# Binder mutations at the interface with a TIGR00725 family protein

The target is a TIGR00725 family protein from Gammaproteobacteria.

Target sequence: MTNNNNKLFRSKQVSLVGNARILDPVIRELSSELGMLIAKNGYSLVCGGLGGVMEAACRGFKQCAETSGVTVGILPSFDAAQANEYIDIVIPTGLDVGRNQLVVASGFATIVIGGGAGTLSEVALASQINKPVILLKGSGGWADKITDDYLDQRENARVYHAHSVSEVITLLKVLETHTDKSGVIGSGHNR

Starting minibinder sequence: SSPLTQFLGIMEEAQHPDYTDEEAEELEIDEEELLELAKDPATRRIMEIMLRIYEKYAADDPEVPKSSKKFMKVLKEVLEKLQ

Structure prediction before any mutation:
């Protein structure tokens, strides 16, 4: 619990990627539970703003009654109406698949639930820009397939393997402090 | 449209979930276009990371669609030409 008199921080944000359609109700429940816990711990949730894992997580987030965080949907089109109904802030970029970079870059870590074809590229983007990746094991897809701690031989961003939604939150709390110690890479790239 | 965005679009189109085995065999992947896109260093690095993950975890998976396997084979050939 943060002390009201001492806070210079605002809500930190995490990125979420995963299947745009959910075929397995277990994945829907995991996504919703994760969203709830992200909200409960005061993080904001950034995603592509569409269906499937994104919508389930945002729905769970919105069920948390007391949070300082928000849901952010970074859409591929200019049409804000495409956002799922649980998005607080809709950003209709018109960048098509190019918006995936913005989703990944916006969080201090990227959480992966399941994952099909598009998710592989988002994991690669996270590694490229040195953002930690948290794979929710048991969620299928790329989250289950990948077992290494690094995806690039250059050992850019660490890959973490969480075996429960609670473990994802534990990792976020640890990674939040590592970001503070290493500084903000994006703002310093041109010095 | 940036080279990375163009590459991601080609990749997602090639991995369309509804391709039959026959349609996947007939799928044309433009190697010259991928070579041109790979001249952009940021795009090439994403290609390399994706191929490395695919080869380690998915190359022998029979559940991976044939169109995805075909796309990754062409991507590998493109990256080999740039080494």
């Amino acid at each position: 619990m943060t002390n009201n008199n001492n806070k210079l921080f605002r809500s930190k944000q995490v990125s979420l990627v995963g299947n745009a359609r959910i075929l397995d109700p277990v994945i829907r429940e995991l996504s919703s539970e994760l969203g709830m816990l992200i909200a409960k711990n005061g993080y904001s949730l950034v995603c592509g703003g569409l269906g499937g894992v994104m919508e389930a997580a945002c729905r769970g987030f919105k069920q948390c009654a007391e949070t300082s965080g928000v849901t952010v949907g970074i859409l591929p089109s200019f049409d804000a109406a495409q956002a799922n109904e649980y998005i607080d802030i809709v950003i209709p970029t018109g960048l098509d698949v190019g918006r995936n970079q913005l989703v990944v870059a916006s969080g201090f870590a990227t959480i992966v639930i399941g994952g099909g074809a598009g998710t592989l590229s988002e994991v690669a983007l996270a590694s490229q820009i040195n953002k930690p990746v948290i794979l929710l094991k048991g969620s299928g897809g790329w989250a289950d397939k990948i077992t290494d701690d690094y995806l690039d031989q250059r050992e850019n961003a660490r890959v973490y393997h969480a075996h429960s939604v609670s473990e994802v939150i534990t990792l976020l709390k640890v990674l939040e402090t590592h970001t503070d110690k290493s500084g903000v890479i994006g703002s310093g790239h041109n010095r | 449209s940036s080279p990375l965005t163009q590459f991601l679009g080609i990749m997602e189109e090639a991995q369309h979930p509804d391709y039959t085995d026959e349609e996947a065999e007939e799928l044309e992947i433009d190697e010259e276009e991928l070579l041109e896109l790979a001249k952009d260093p940021a795009t090439r690095r994403i290609m390399e990371i994706m191929l490395r993950i695919y080869e380690k975890y998915a190359a022998d998976d029979p559940e991976v669609p044939k169109s995805s396997k075909k796309f990754m084979k062409v991507l590998k050939e493109v990256l080999e030409k740039l080494q």

All structures and binding outcomes described here are computed predictions, not measurements.

1. The first variant puts phenylalanine in place of Tyr54, a residue on binder helix 4 that only grazes the target's Trp142. The mutation is predicted to strengthen binding, and this variant becomes the current lead. Phe54 rests against Trp142, perhaps because a ring without the hydroxyl settles more easily beside the indole.

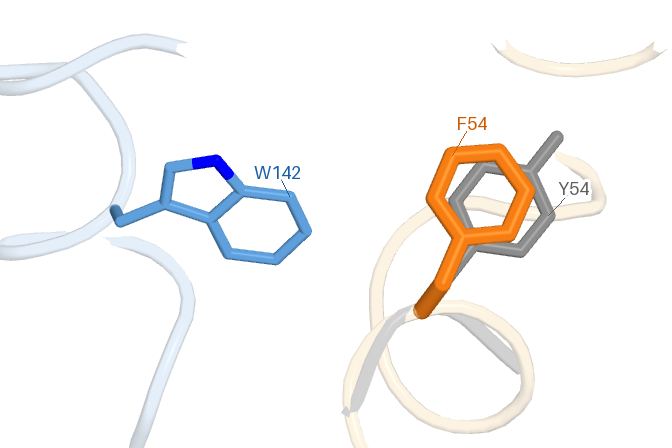
Phenylalanine (orange) in place of Tyr54 (gray), with target Trp142 in blue. Each close-up shows one of several predicted models, with close polar atoms joined by dashes; the text goes by what most predictions agree on, which may be fewer bonds.

2. Next comes tryptophan in place of Ala42, whose backbone on helix 4 hydrogen-bonds to target Gln128. This is predicted to boost binding and is carried forward. The indole lies against target Gln128, Ile129 and His189, so the gain probably comes from covering surface that alanine cannot reach.

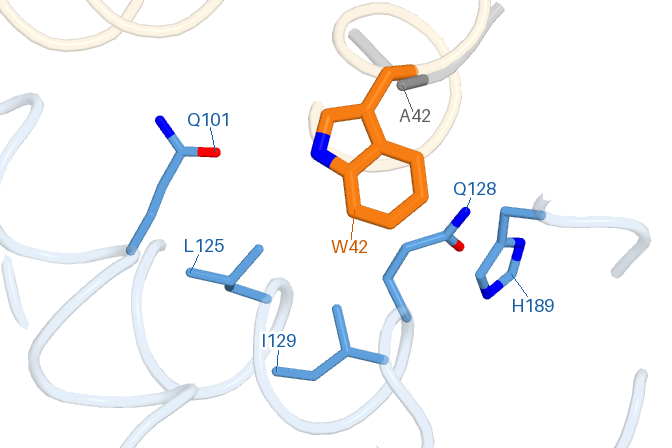
Tryptophan in place of Ala42, with target Gln101, Leu125, Gln128, Ile129 and His189.

3. On binder helix 5, Met72 makes only glancing contact with target Leu120. Phenylalanine in place of Met72 is predicted to strengthen binding, so it joins the current lead. The ring packs against Leu120, and binder Leu8 gains contact with target Ser121. A snugger hydrophobic fit may explain the benefit in this setting.

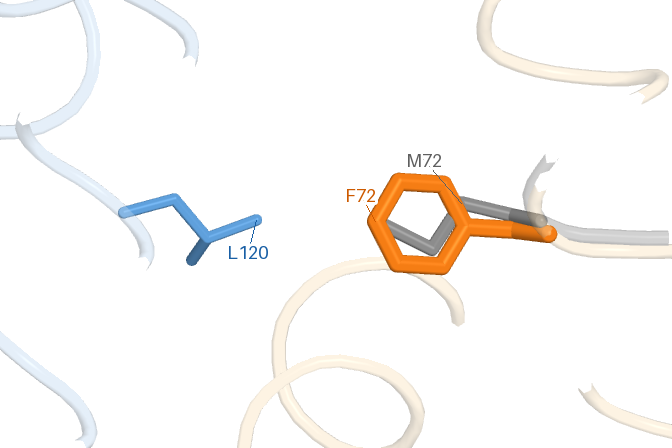
Phenylalanine in place of Met72, with target Leu120.

4. This variant has asparagine in place of Met50, which reaches from helix 4 to target Leu120 and Ser121. It is predicted to weaken binding sharply, and methionine stays. Asn50 merely brushes those residues and target Ala124, while binder Ile46 and Phe54 lose their packing against target Ala124 and Trp142, respectively. A short polar amide probably leaves this largely hydrophobic patch underfilled.

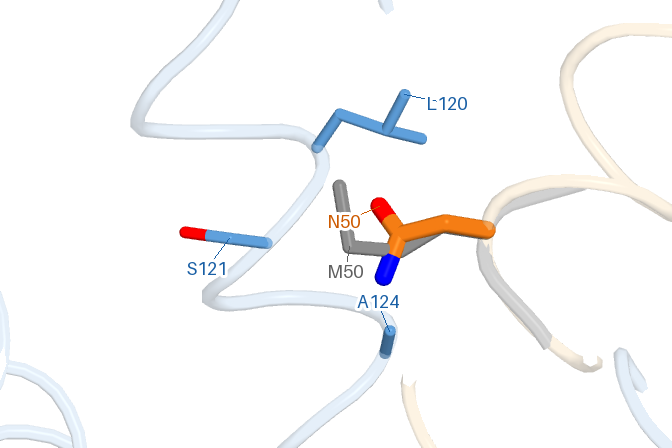
Asparagine in place of Met50, with target Leu120, Ser121 and Ala124.

5. The neighboring binder residue, Ile49, sits against target Ala124 and Gln128. Methionine in place of Ile49 is predicted to boost binding and is kept. Met49 retains both contacts and adds target Ser127 and Asp152, suggesting that a longer, unbranched chain follows this surface better. Nearby shifts may also matter: binder Trp42 now meets target Leu125, and binder Arg45 no longer lies close to the like charge of target Arg154.

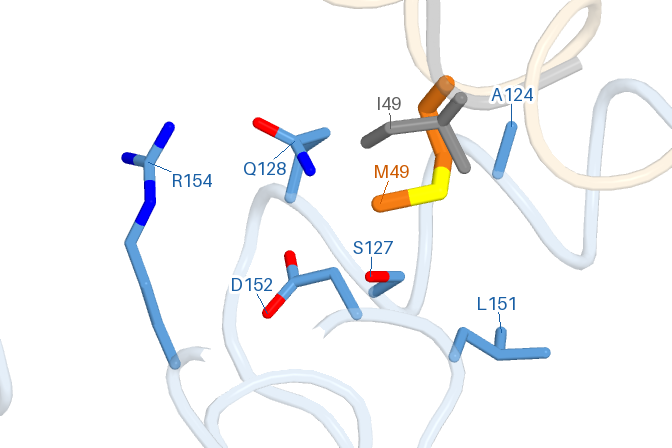
Methionine in place of Ile49, with target Ala124, Ser127, Gln128, Asp152 and Arg154.

6. A binder loop receives phenylalanine in place of Pro17, which scarcely reaches target Arg21. The mutation is predicted to diminish binding and is set aside. Phe17 engages Arg21 no better, so the contacts do not explain the result. Losing proline's restraint on the loop is one possibility.

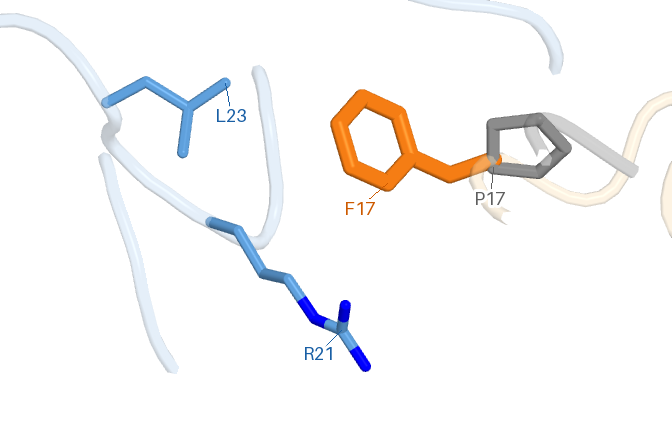
Phenylalanine in place of Pro17, with target Arg21 and Leu23.

7. Methionine in place of Phe72 restores the starting residue where the ring rests on target Leu120. Predicted binding is essentially unchanged, and the current lead keeps phenylalanine. Met72 again only skims Leu120, and binder Leu8 loses target Ser121. Read alongside variant 3, this suggests that the ring's advantage is modest or depends on its surroundings, which now include binder Met49.

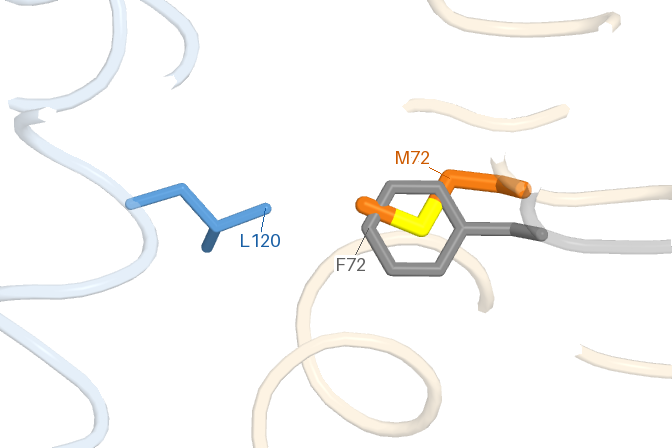
Methionine in place of Phe72, with target Leu120.

8. On binder helix 1, Leu4 leans against target Gln101. Glycine in place of Leu4 is predicted to weaken binding and is not kept. Gly4 has no lasting contact with the target, and binder Trp42 loses a hydrogen bond to Gln101. The likely cost is the missing side chain, perhaps compounded by glycine's tendency to loosen a helix.

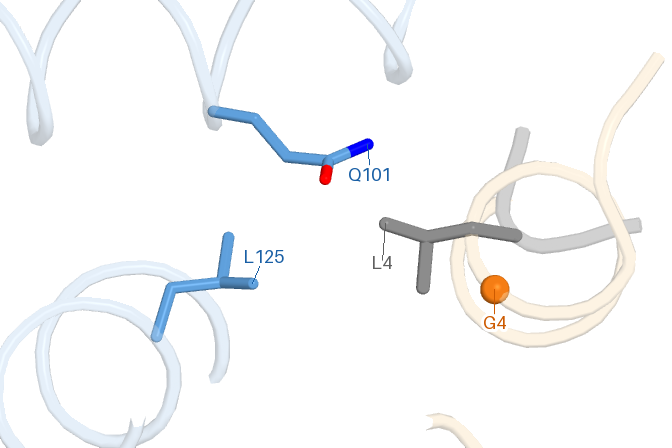
Glycine in place of Leu4, with target Gln101 and Leu125.

9. Back on helix 4, this variant carries tyrosine in place of Met49, which touches target Ala124, Ser127, Gln128 and Asp152. Methionine stays, because the mutation is predicted to diminish binding. Tyr49 keeps all those partners and even adds target Glu155, so lost contacts are not the explanation. A bulky, rigid ring may fit less comfortably than a flexible chain.

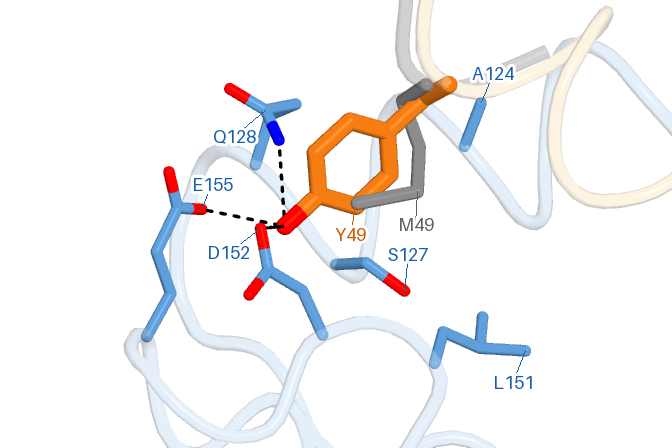
Tyrosine in place of Met49, with target Ala124, Ser127, Gln128, Asp152 and Glu155.

10. Lysine in place of Leu4 changes the helix 1 side chain that rests against target Gln101. It is predicted to weaken binding greatly, and the current lead stands. Lys4 hydrogen-bonds to Gln101 and touches target Leu125, but binder Trp42 loses its own bond to Gln101, and binder Met11 leaves target Ala117. The new contacts probably fail to repay the cost of partly burying a charge and disturbing the neighbors.

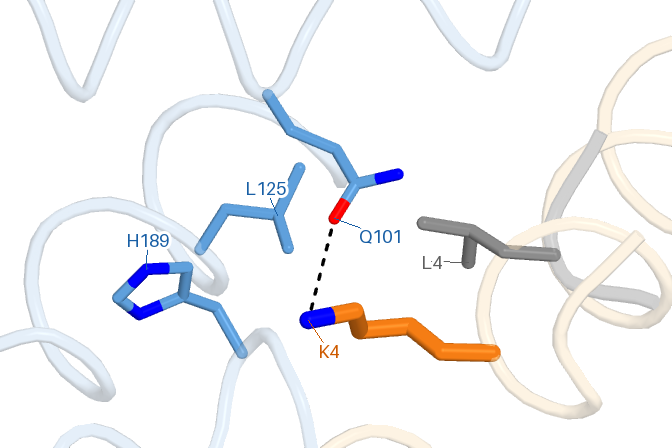
Lysine in place of Leu4, with target Gln101, Leu125 and His189.

11. One turn along helix 1, binder Leu8 contacts target Val97 and Ser121. Alanine in place of Leu8 is predicted to diminish binding, so leucine remains. Ala8 still meets Val97 but no longer reaches Ser121, and binder Trp42 loses its hold on target Gln101 and Leu125. A methyl group seems too small here, even though binder Glu12 picks up contacts with target Val97 and Asn100.

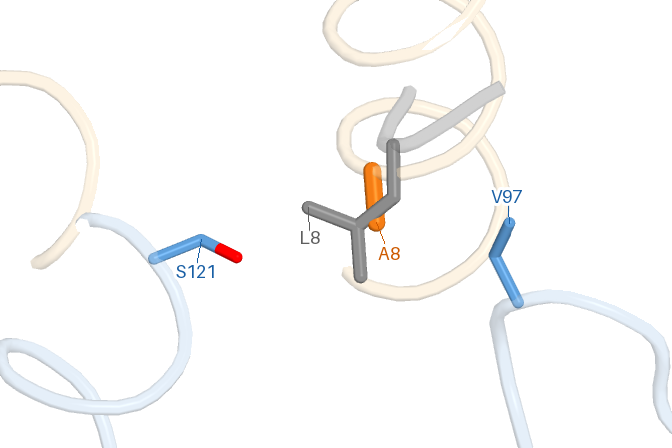
Alanine in place of Leu8, with target Val97 and Ser121.

12. Here the binder has glutamine in place of Met49, the residue lying across target Ala124, Ser127, Gln128 and Asp152. This is predicted to leave binding about the same, and methionine is retained. Gln49 packs against Ala124 and Gln128 and hydrogen-bonds to Ser127. Glutamine resembles methionine in length and flexibility, unlike isoleucine or tyrosine, so shape appears to matter more here than hydrophobicity.

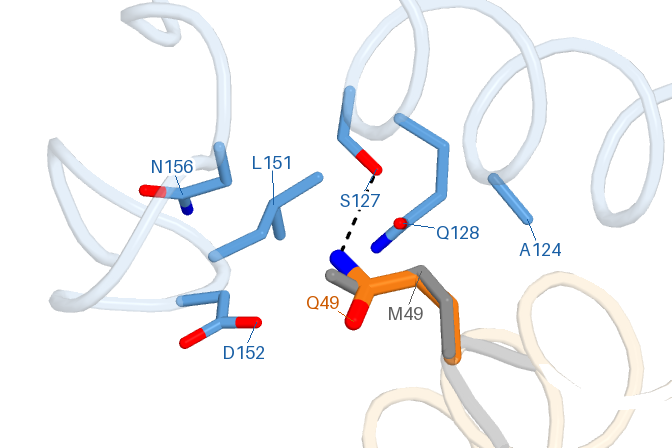
Glutamine in place of Met49, with target Ala124, Ser127, Gln128 and Asp152.

13. Helix 1 now takes tyrosine in place of Gly9, which has only faint contact with target Val97. Predicted binding hardly moves, and the mutation is not adopted. Despite its size, Tyr9 just brushes target Asp96 and Val97, which suggests that this position lies at the rim of the interface.

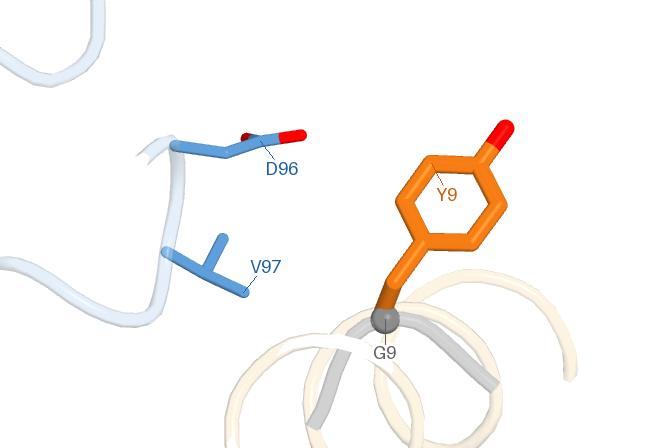
Tyrosine in place of Gly9, with target Asp96 and Val97.

14. On binder helix 4, Tyr57 lies along target Lys145, Ile146, Thr147 and Asp148, and hydrogen-bonds to the aspartate. Isoleucine in place of Tyr57 is predicted to diminish binding severely and is dropped. Ile57 touches target Trp142, Lys145 and Ile146 but misses Thr147 and Asp148, while binder Ile53 loses Trp142 and Ile146. This stretch of the target probably favors tyrosine's reach and polar tip, though the variant does not separate the two.

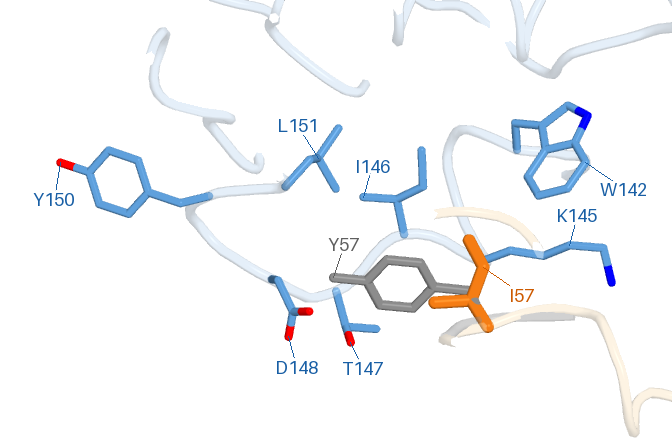
Isoleucine in place of Tyr57, with target Trp142, Lys145, Ile146, Thr147 and Asp148.

15. This variant puts valine in place of Arg52, a helix 4 residue that forms a salt bridge with target Asp152 and sits near target Arg154. Binding is predicted to stay much as it is, and the current lead keeps arginine. Val52 only grazes target Leu151. Losing the attraction to Asp152 may be offset by relief from the repulsion of Arg154.

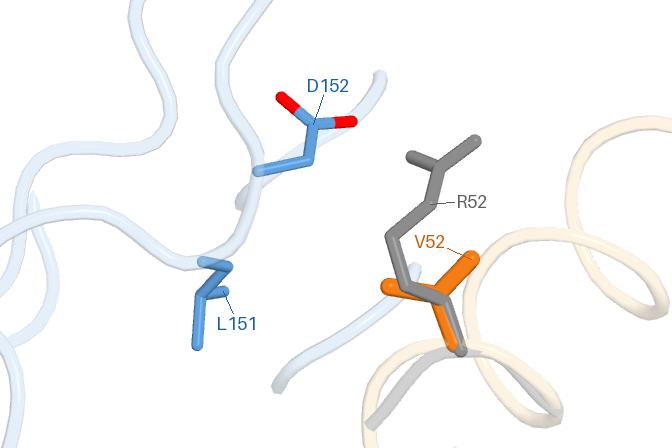
Valine in place of Arg52, with target Leu151 and Asp152.

The best design overall is variant 5, which carries Trp42, Met49, Phe54 and Phe72. Together these mutations are predicted to strengthen binding greatly over the start, and the interface is modelled with confidence.

Final sequence: SSPLTQFLGIMEEAQHPDYTDEEAEELEIDEEELLELAKDPWTRRIMEMMLRIFEKYAADDPEVPKSSKKFFKVLKEVLEKLQ

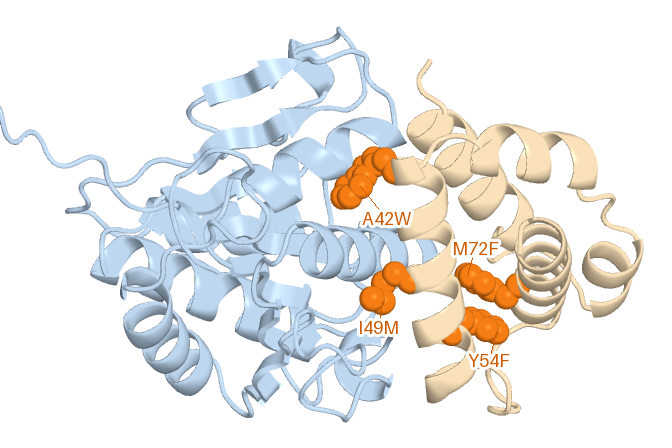
The final complex, with the target in pale blue, the binder in pale orange and the side chains that differ from the start as orange spheres.

The predictions favor a binder that engages this target through helices 4 and 1. On helix 4, they favor a long nonpolar side chain at position 50 against target Leu120 and Ser121, and tyrosine at 57 reaching target Asp148. They also prefer tryptophan at 42 over target Gln128 and Ile129, phenylalanine at 54 beside target Trp142, and a flexible, unbranched methionine or glutamine at 49. On helix 1, leucines suit positions 4 and 8, covering target Gln101, Val97 and Ser121.

Phenylalanine at binder position 72 is a less certain benefit, while positions 9 and 52 tolerate the mutations tried. The predictions argue against shrinking either helix 1 leucine, or placing lysine at 4, phenylalanine at 17, a bulky ring at 49, a short polar residue at 50 or a branched aliphatic one at 57.